# Fitting a minibinder to 8-oxo-dGTP diphosphatase

How can a small helical protein cover a surface that is partly greasy and partly polar? This site on 8-oxo-dGTP diphosphatase from Spirochaetales mixes leucines, methionines and a proline with charged side chains and exposed backbone. Burying nonpolar surface is generally favorable, but polar groups that lose their water need new partners.

Target sequence: MNERITTCGIVLECKKVLVAKRSVGAKTCGLWEFVGGKNRYHESEEETLIREFDEELGVKVEVGEYLDGVDFVNNDTLYHLKAYRVSLLDNSFRLSVHSEIKYVSKEELLTLEMVPSDLMLINKLIEKGLI

Starting binder, 93 residues: GRRRRRSRSAKAERVARSNVYNYAEIIFRKLTSSSSSSFSFKIRVFSILFILLYAFRSGKRSASSVEKLLQELAMAFNSKDESAVKKIAKEVR

A model of the two together, with the target as the first chain:
């Protein structure tokens, strides 16, 4: 079974977290997620998040501390989803694979139609008081 | 050391068992929330949750099978998709 690292960034501002709704043309269209993506060869996890935020939201970021992670299996691959705190360095959003972004409270986050792995991650982050 | 078959299925089994509890907890928390309105919908979700946890504990279903069905249930409950919940209900019977 293959193993792969995937990352996501937790942007926390005024007790609200940034989430993004995938566009209609994506496999997970209509689901909400934290912005991130698969780690590539020769990339650190920090570099992955900087690249993904630039590609998907058009914003510059600073990657902070590792927060937590979840493991899951999909199509015979074991994924290690790793969540990092991310701070935005600008606010000029330009969306590419998302139809919408918003900041939501943790209570609203629990009601959103989230990608399944992110749903598990939310539960862990709330238990630790990290969001 | 001596090469032996790596326990790849054991690692996947451990992940699946952990995620059964993760999804069950997510579903249970939403069931006990005061925000939902449809009482019959909540009862159906609770019934499926109970059946799947029993199947998991008794060994009637594999951990990976139960994890997959609980994931689907959690997503259907979040989206208030009654038809998806009914489909899952039929699948677990």

All structures and binding effects here are computed, not measured. Each design adds mutations to the current lead, the best binder so far, and is compared with it.

## 1. K30F

Binder K30, in helix 1, only grazes target L110 and T111. What happens when an aromatic ring replaces this charged side chain?

Prediction: The mutation is expected to enhance affinity, and the design becomes the current lead. F30 rests against target L110 and L119, while binder R29 gains contact with target L110. The ring probably covers these leucines better than a lysine that prefers water.

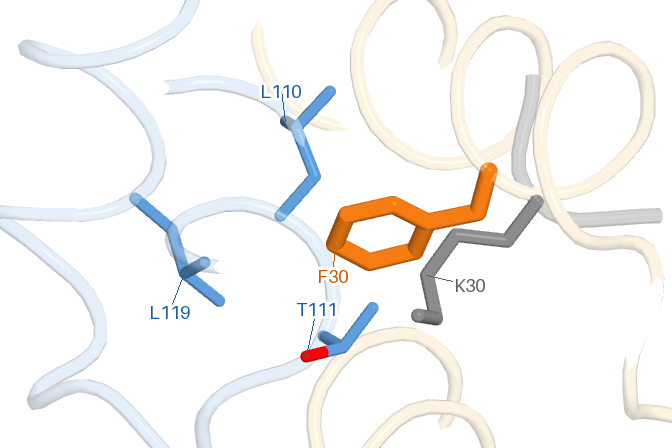
K30F beside target L110, T111 and L119, with the old side chain gray, the new one orange and target residues blue. Dashes in these pictures mark polar contacts in a single prediction; the text counts only contacts that most of the models share.

## 2. K68Q/N78F

In binder helix 3, K68 has no lasting contact with the target, and N78 hydrogen-bonds to the backbone of target L112. How do glutamine and phenylalanine compare?

Prediction: This design ranks better, and both mutations carry forward. Q68 hydrogen-bonds to target N74 and the backbone of N75, while F78 lies against target E113 and L119. The binder shifts, with R29 gaining a hydrogen bond to the target's L110 backbone and E25 losing one to target N123. New polar pairing and nonpolar burial may both contribute, but their effects cannot be separated.

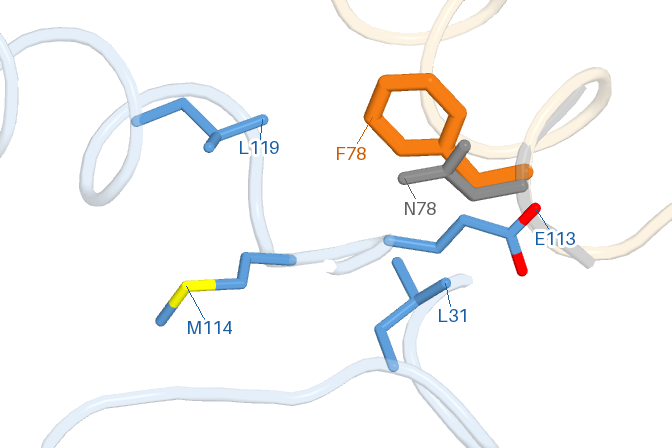
N78F near target L31, E113, M114 and L119, with the old binder superimposed on the new pose.

## 3. E67H/F78Y

Binder E67, in helix 3, touches target V73 and hydrogen-bonds to its backbone. Binder F78 meets target E113 and L119. What follows from an imidazole at 67 and an added hydroxyl at 78?

Prediction: The design ranks far worse and is set aside. The model finds no reliable binding arrangement, so there are no new contacts to interpret. Histidine might fit poorly, or the tyrosine hydroxyl might be buried without a partner.

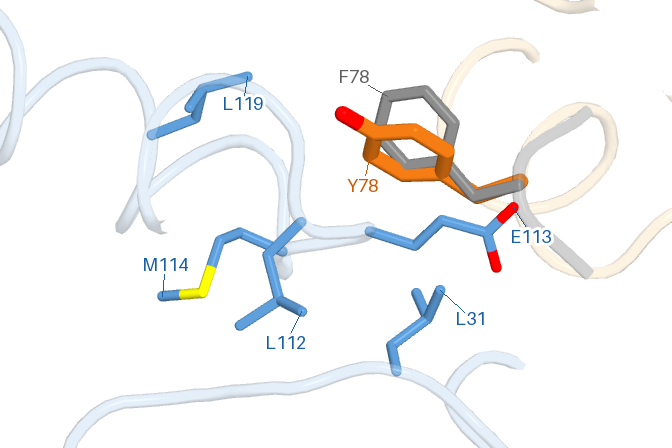
F78Y with target L31, L112, E113, M114 and L119.

## 4. L69D/M75I

In helix 3, binder L69 makes no persistent target contact, while M75 lies against target K27, L31 and P116. Do an added charge and a branched side chain matter?

Prediction: The ranking is essentially unchanged, and the current lead stays. D69 remains out of contact, and I75 meets the same three target residues. Isoleucine apparently supplies similar nonpolar surface.

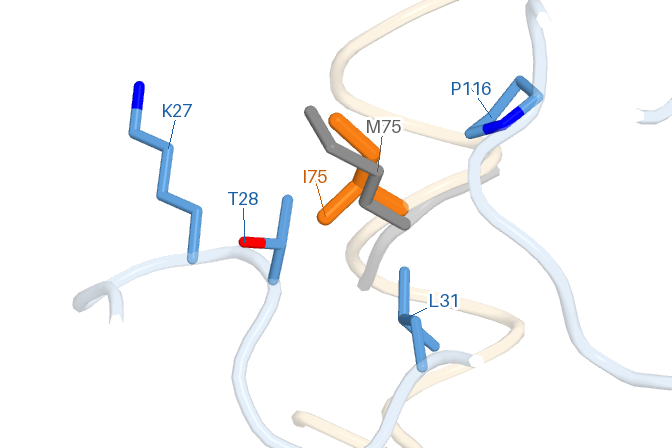
M75I with target K27, T28, L31 and P116.

## 5. V15M/S79Y

Binder V15, in helix 1, sits against target strand residues D71, F72 and L78. Binder S79, in helix 3, just brushes target K27, C29 and L31. What does enlarging both do?

Prediction: A large reduction in affinity is expected, and neither mutation is kept. No trustworthy complex emerges. Crowding at either position is plausible, though the responsible mutation is unknown.

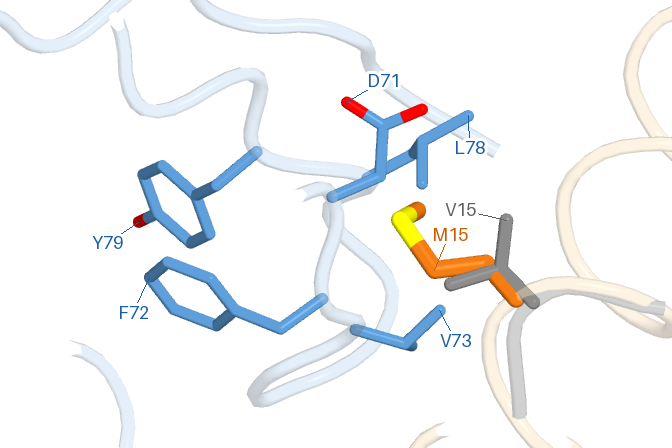
V15M superimposed on the earlier design's pose, with target D71, F72, V73, L78 and Y79.

## 6. N19Y/Y23M

In helix 1, binder N19 hydrogen-bonds to the backbone of target D71 and touches target M120. Binder Y23 covers target P116 and M120. How does the design fare with a ring at 19 and methionine at 23?

Prediction: It ranks worse, so the current lead stands. Y19 touches target F72 and M120 but loses the backbone bond, while M23 keeps the old partners. Farther off, binder Q68 loses its bond to target N75, and binder E72 its salt bridge to target K27. The lost polar pairings may outweigh the added nonpolar contact, though neither mutation is tested alone.

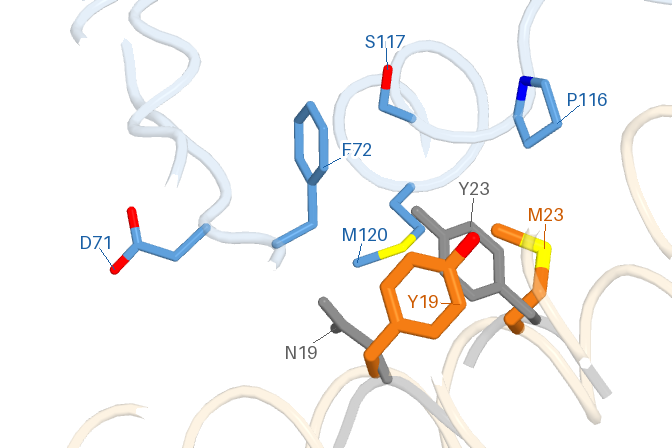
N19Y/Y23M with target D71, F72, P116, S117 and M120.

## 7. M75I

Binder M75 spans target K27, L31 and P116. What does isoleucine do here on its own?

Prediction: Expected affinity hardly moves, and M75 is retained. I75 again reaches all three partners, suggesting that this spot accepts either nonpolar shape.

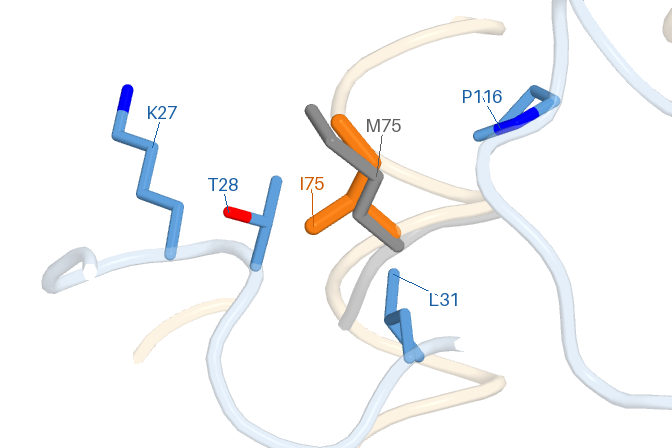
M75I beside target K27, T28, L31 and P116.

## 8. S7G

Binder S7, early in helix 1, forms no regular contact with the target. Does removing its side chain matter?

Prediction: The design ranks level with the current lead and is not adopted. G7 makes no lasting contact either. Glycine tends to loosen helices, but no cost is evident here.

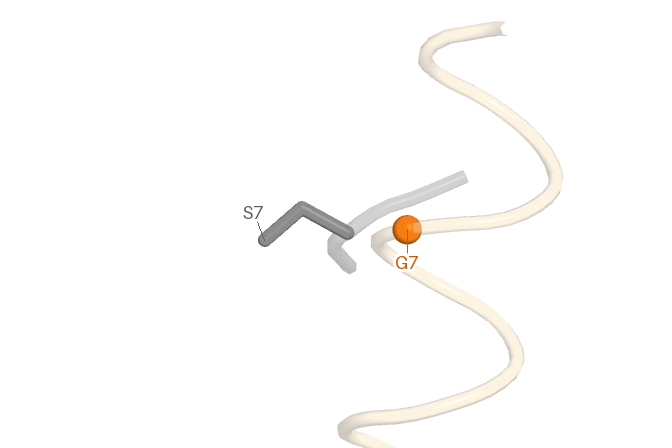
S7G, with no target residue close enough to draw.

## 9. R4P

Binder R4, near the start of helix 1, does not engage the target consistently. What is the effect of a rigid proline?

Prediction: No real change in affinity is expected, and R4 stays. P4 also remains clear of the target. Proline disrupts helices least near their beginning, which may explain the tolerance.

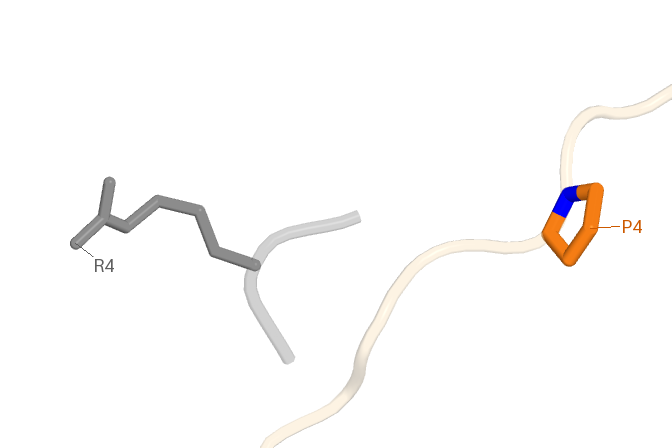
R4P, with the old binder superimposed on the new pose and no target residue near enough to show.

## 10. E67D/A74P

Binder E67 reaches the backbone of target V73, and binder A74, also in helix 3, touches target P116. What comes of a shorter acid and a proline?

Prediction: The two designs rank about equally, leaving the current lead in place. D67 loses the hydrogen bond and only skims target V73, while P74 still meets target P116. Binder V15 and F78 gain contacts with target V73 and L31, respectively, as binder F30 and K80 lose target E113. These changes may offset one another, and the bond from position 67 seems dispensable here.

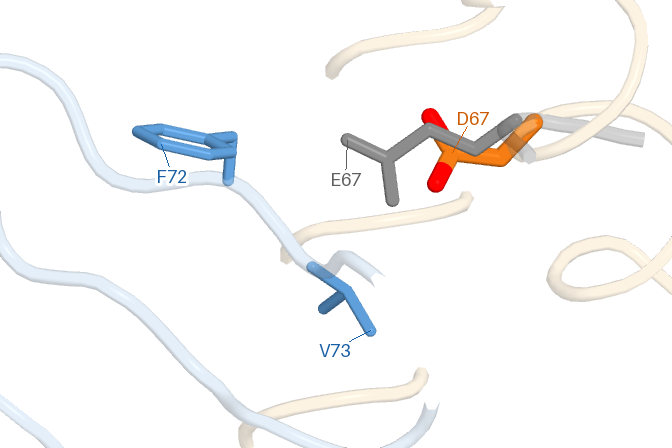
E67D with target F72 and V73.

## 11. A12R/E72L

Binder A12, in helix 1, touches target M1. Binder E72, in helix 3, forms a salt bridge with target K27. What happens when the first gains a charge and the second loses one?

Prediction: The pair is expected to reduce affinity and is dropped. R12 keeps target M1 and forms a salt bridge with target D76. L72 rests against target K27 without pairing its charge, and binder V15 loses target F72. The new bridge may not repay these losses, but either mutation could be responsible.

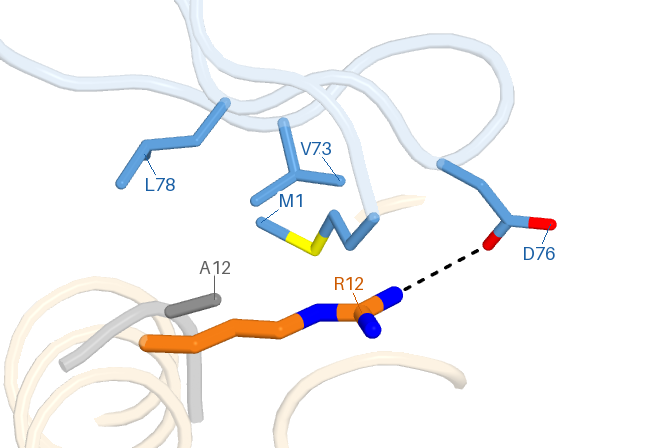
A12R with target M1, V73, D76 and L78.

## 12. S64W/F78N

In helix 3, binder S64 makes glancing contact with target V73, and F78 lies against target E113 and L119. How does tryptophan at 64 combine with a return to asparagine at 78?

Prediction: This design ranks far worse and goes no further. W64 finds no lasting partner. N78 hydrogen-bonds to the backbone of target L110, L112 and E113, but the binder shifts, F30 loses target T111 and L112, and R29 loses its bond to target L110. The asparagine's bonds may be a poor exchange for burying a ring, although W64 could also contribute.

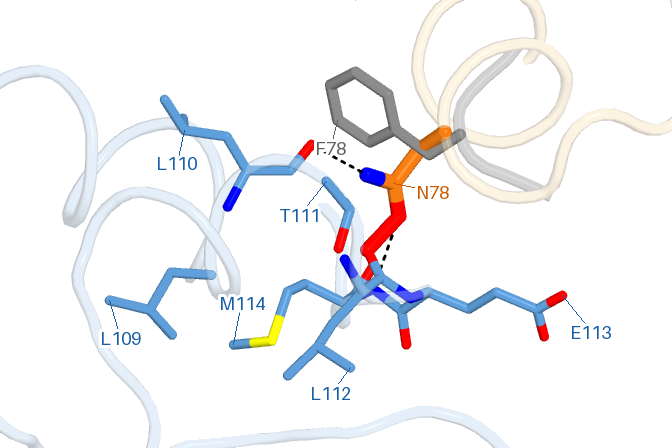
F78N with target L109 through M114, the old binder superimposed on the new pose.

## 13. R8L/S79T

Binder R8, in helix 1, touches target E3 and forms a salt bridge with it. Binder S79 lightly contacts target K27, C29 and L31. What do leucine and threonine offer in their place?

Prediction: Enhanced affinity is expected, and this design becomes the current lead. L8 nestles against target M1, N2, E3 and L78, while binder T79 and F78 both settle against target L31. Added nonpolar contact probably outweighs the lost bridge, especially as binder K11 still pairs with target E3. The gain belongs to the two mutations together.

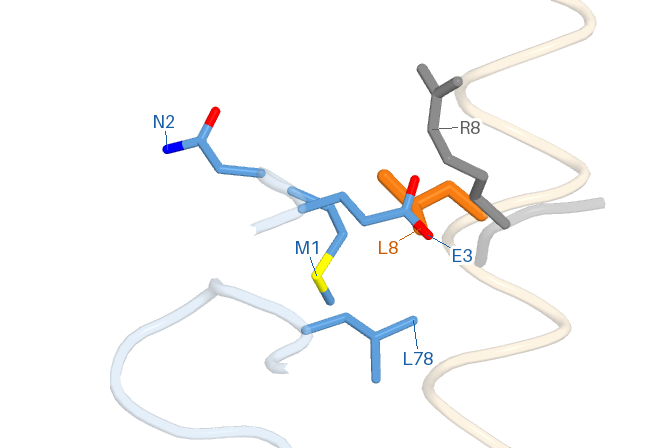
R8L with target M1, N2, E3 and L78.

## 14. I26F

Binder I26, in helix 1, lies against target L119 and M120. How does an aromatic ring compare?

Prediction: The ranking holds roughly steady, and I26 stays. F26 keeps both partners and adds target N123, but binder F30 loses target L119 and binder A74 loses target P116. The extra bulk seems to redistribute contact without a net gain.

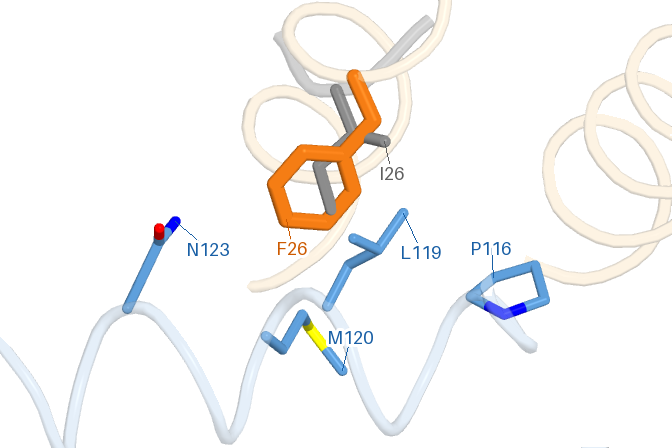
I26F with target P116, L119, M120 and N123.

## 15. A74L/I88V

Binder A74 touches target P116, while binder I88, in helix 4, has no sustained target contact. What results from enlarging one and trimming the other?

Prediction: Modelled affinity is much the same, so neither is kept. L74 still meets target P116, and V88 stays out of contact. Binder Q71 gains a hydrogen bond to target N74, while binder K80 loses its bridge to target E113. These and other small exchanges may cancel out.

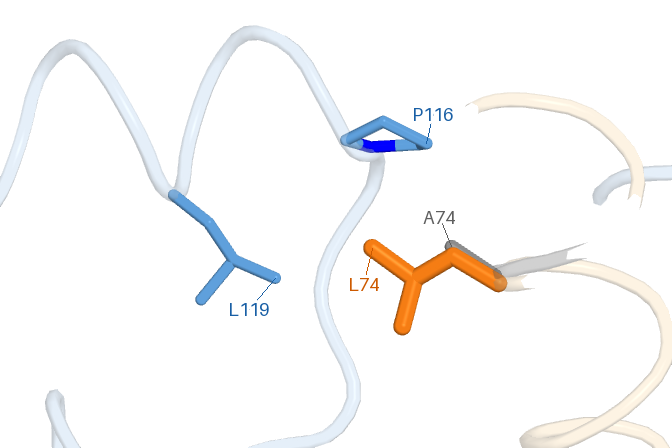
A74L with target P116 and L119.

## 16. R2K/L69D

Neither binder R2, in helix 1, nor L69, in helix 3, holds a contact with the target. Do lysine and aspartate alter the picture?

Prediction: The design ranks alongside the current lead without replacing it. Neither new side chain engages the target, which probably explains the lack of effect.

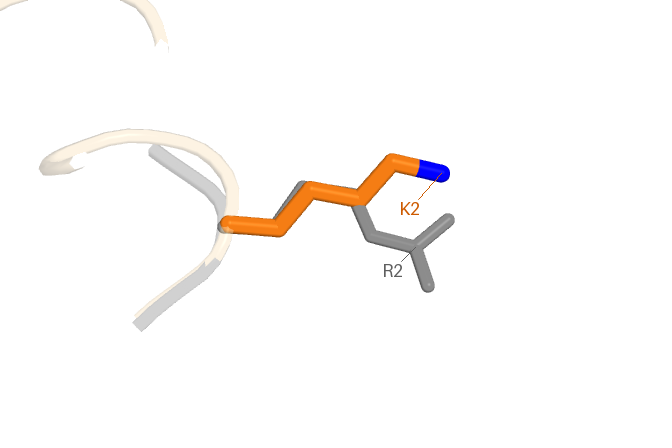
R2K, with no target residue within drawing range.

## 17. E72D/E82P

Binder E72 pairs with target K27, while binder E82, in helix 4, has no regular target partner. What do a shorter acid and a proline change?

Prediction: Affinity is expected to stay similar, and the current lead is retained. D72 preserves the salt bridge, and P82 remains off the interface. Either acid seems able to reach the flexible lysine.

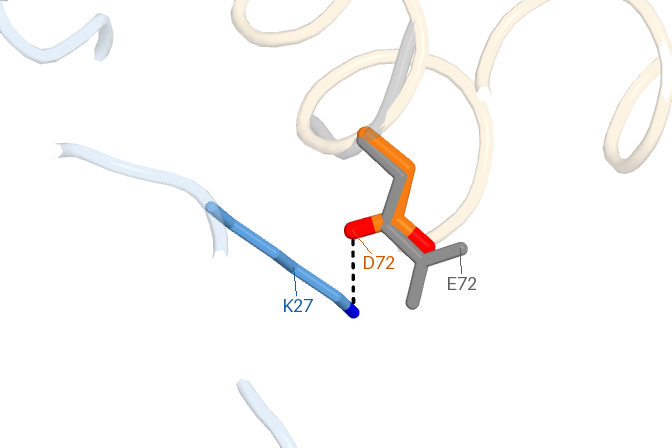
E72D with target K27.

## What this target wants from a binder

The best design overall is design 13, which carries R8L/K30F/K68Q/N78F/S79T and ranks far better than the starting binder.

Final sequence: GRRRRRSLSAKAERVARSNVYNYAEIIFRFLTSSSSSSFSFKIRVFSILFILLYAFRSGKRSASSVEQLLQELAMAFFTKDESAVKKIAKEVR

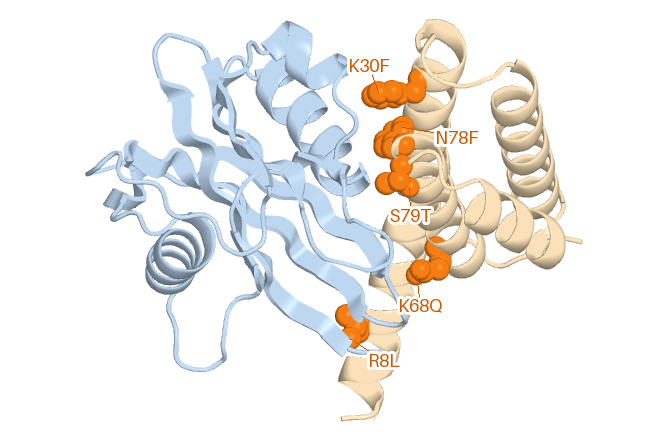
The final complex, with the target pale blue, the binder pale orange and side chains that differ from the start as orange spheres.

The predictions favor nonpolar coverage from binder helices 1 and 3. Phenylalanines at binder positions 30 and 78 converge on target L119 and E113, though only F30 is tested alone. Binder Y23, I26 and M75 cover the neighboring surface around target P116, M120 and L31, with phenylalanine tolerated at 26 and isoleucine at 75. Binder L8 and V15 flank target L78, and a compact threonine at 79 meets target L31.

Around these contacts, the favored designs keep polar partners: binder N19 for the backbone of target D71, glutamine at 68 for target N74 and N75, K11 for target E3, and an acid at 72 for target K27.

The predictions argue against E67H/F78Y, V15M/S79Y and S64W/F78N most strongly, and also against N19Y/Y23M and A12R/E72L. These paired results suggest caution about adding polarity at 78, adding much bulk at 15 or 79, or removing the polar groups at 19 and 72, without convicting any single mutation. Changes confined to positions away from the interface bring no predicted gain.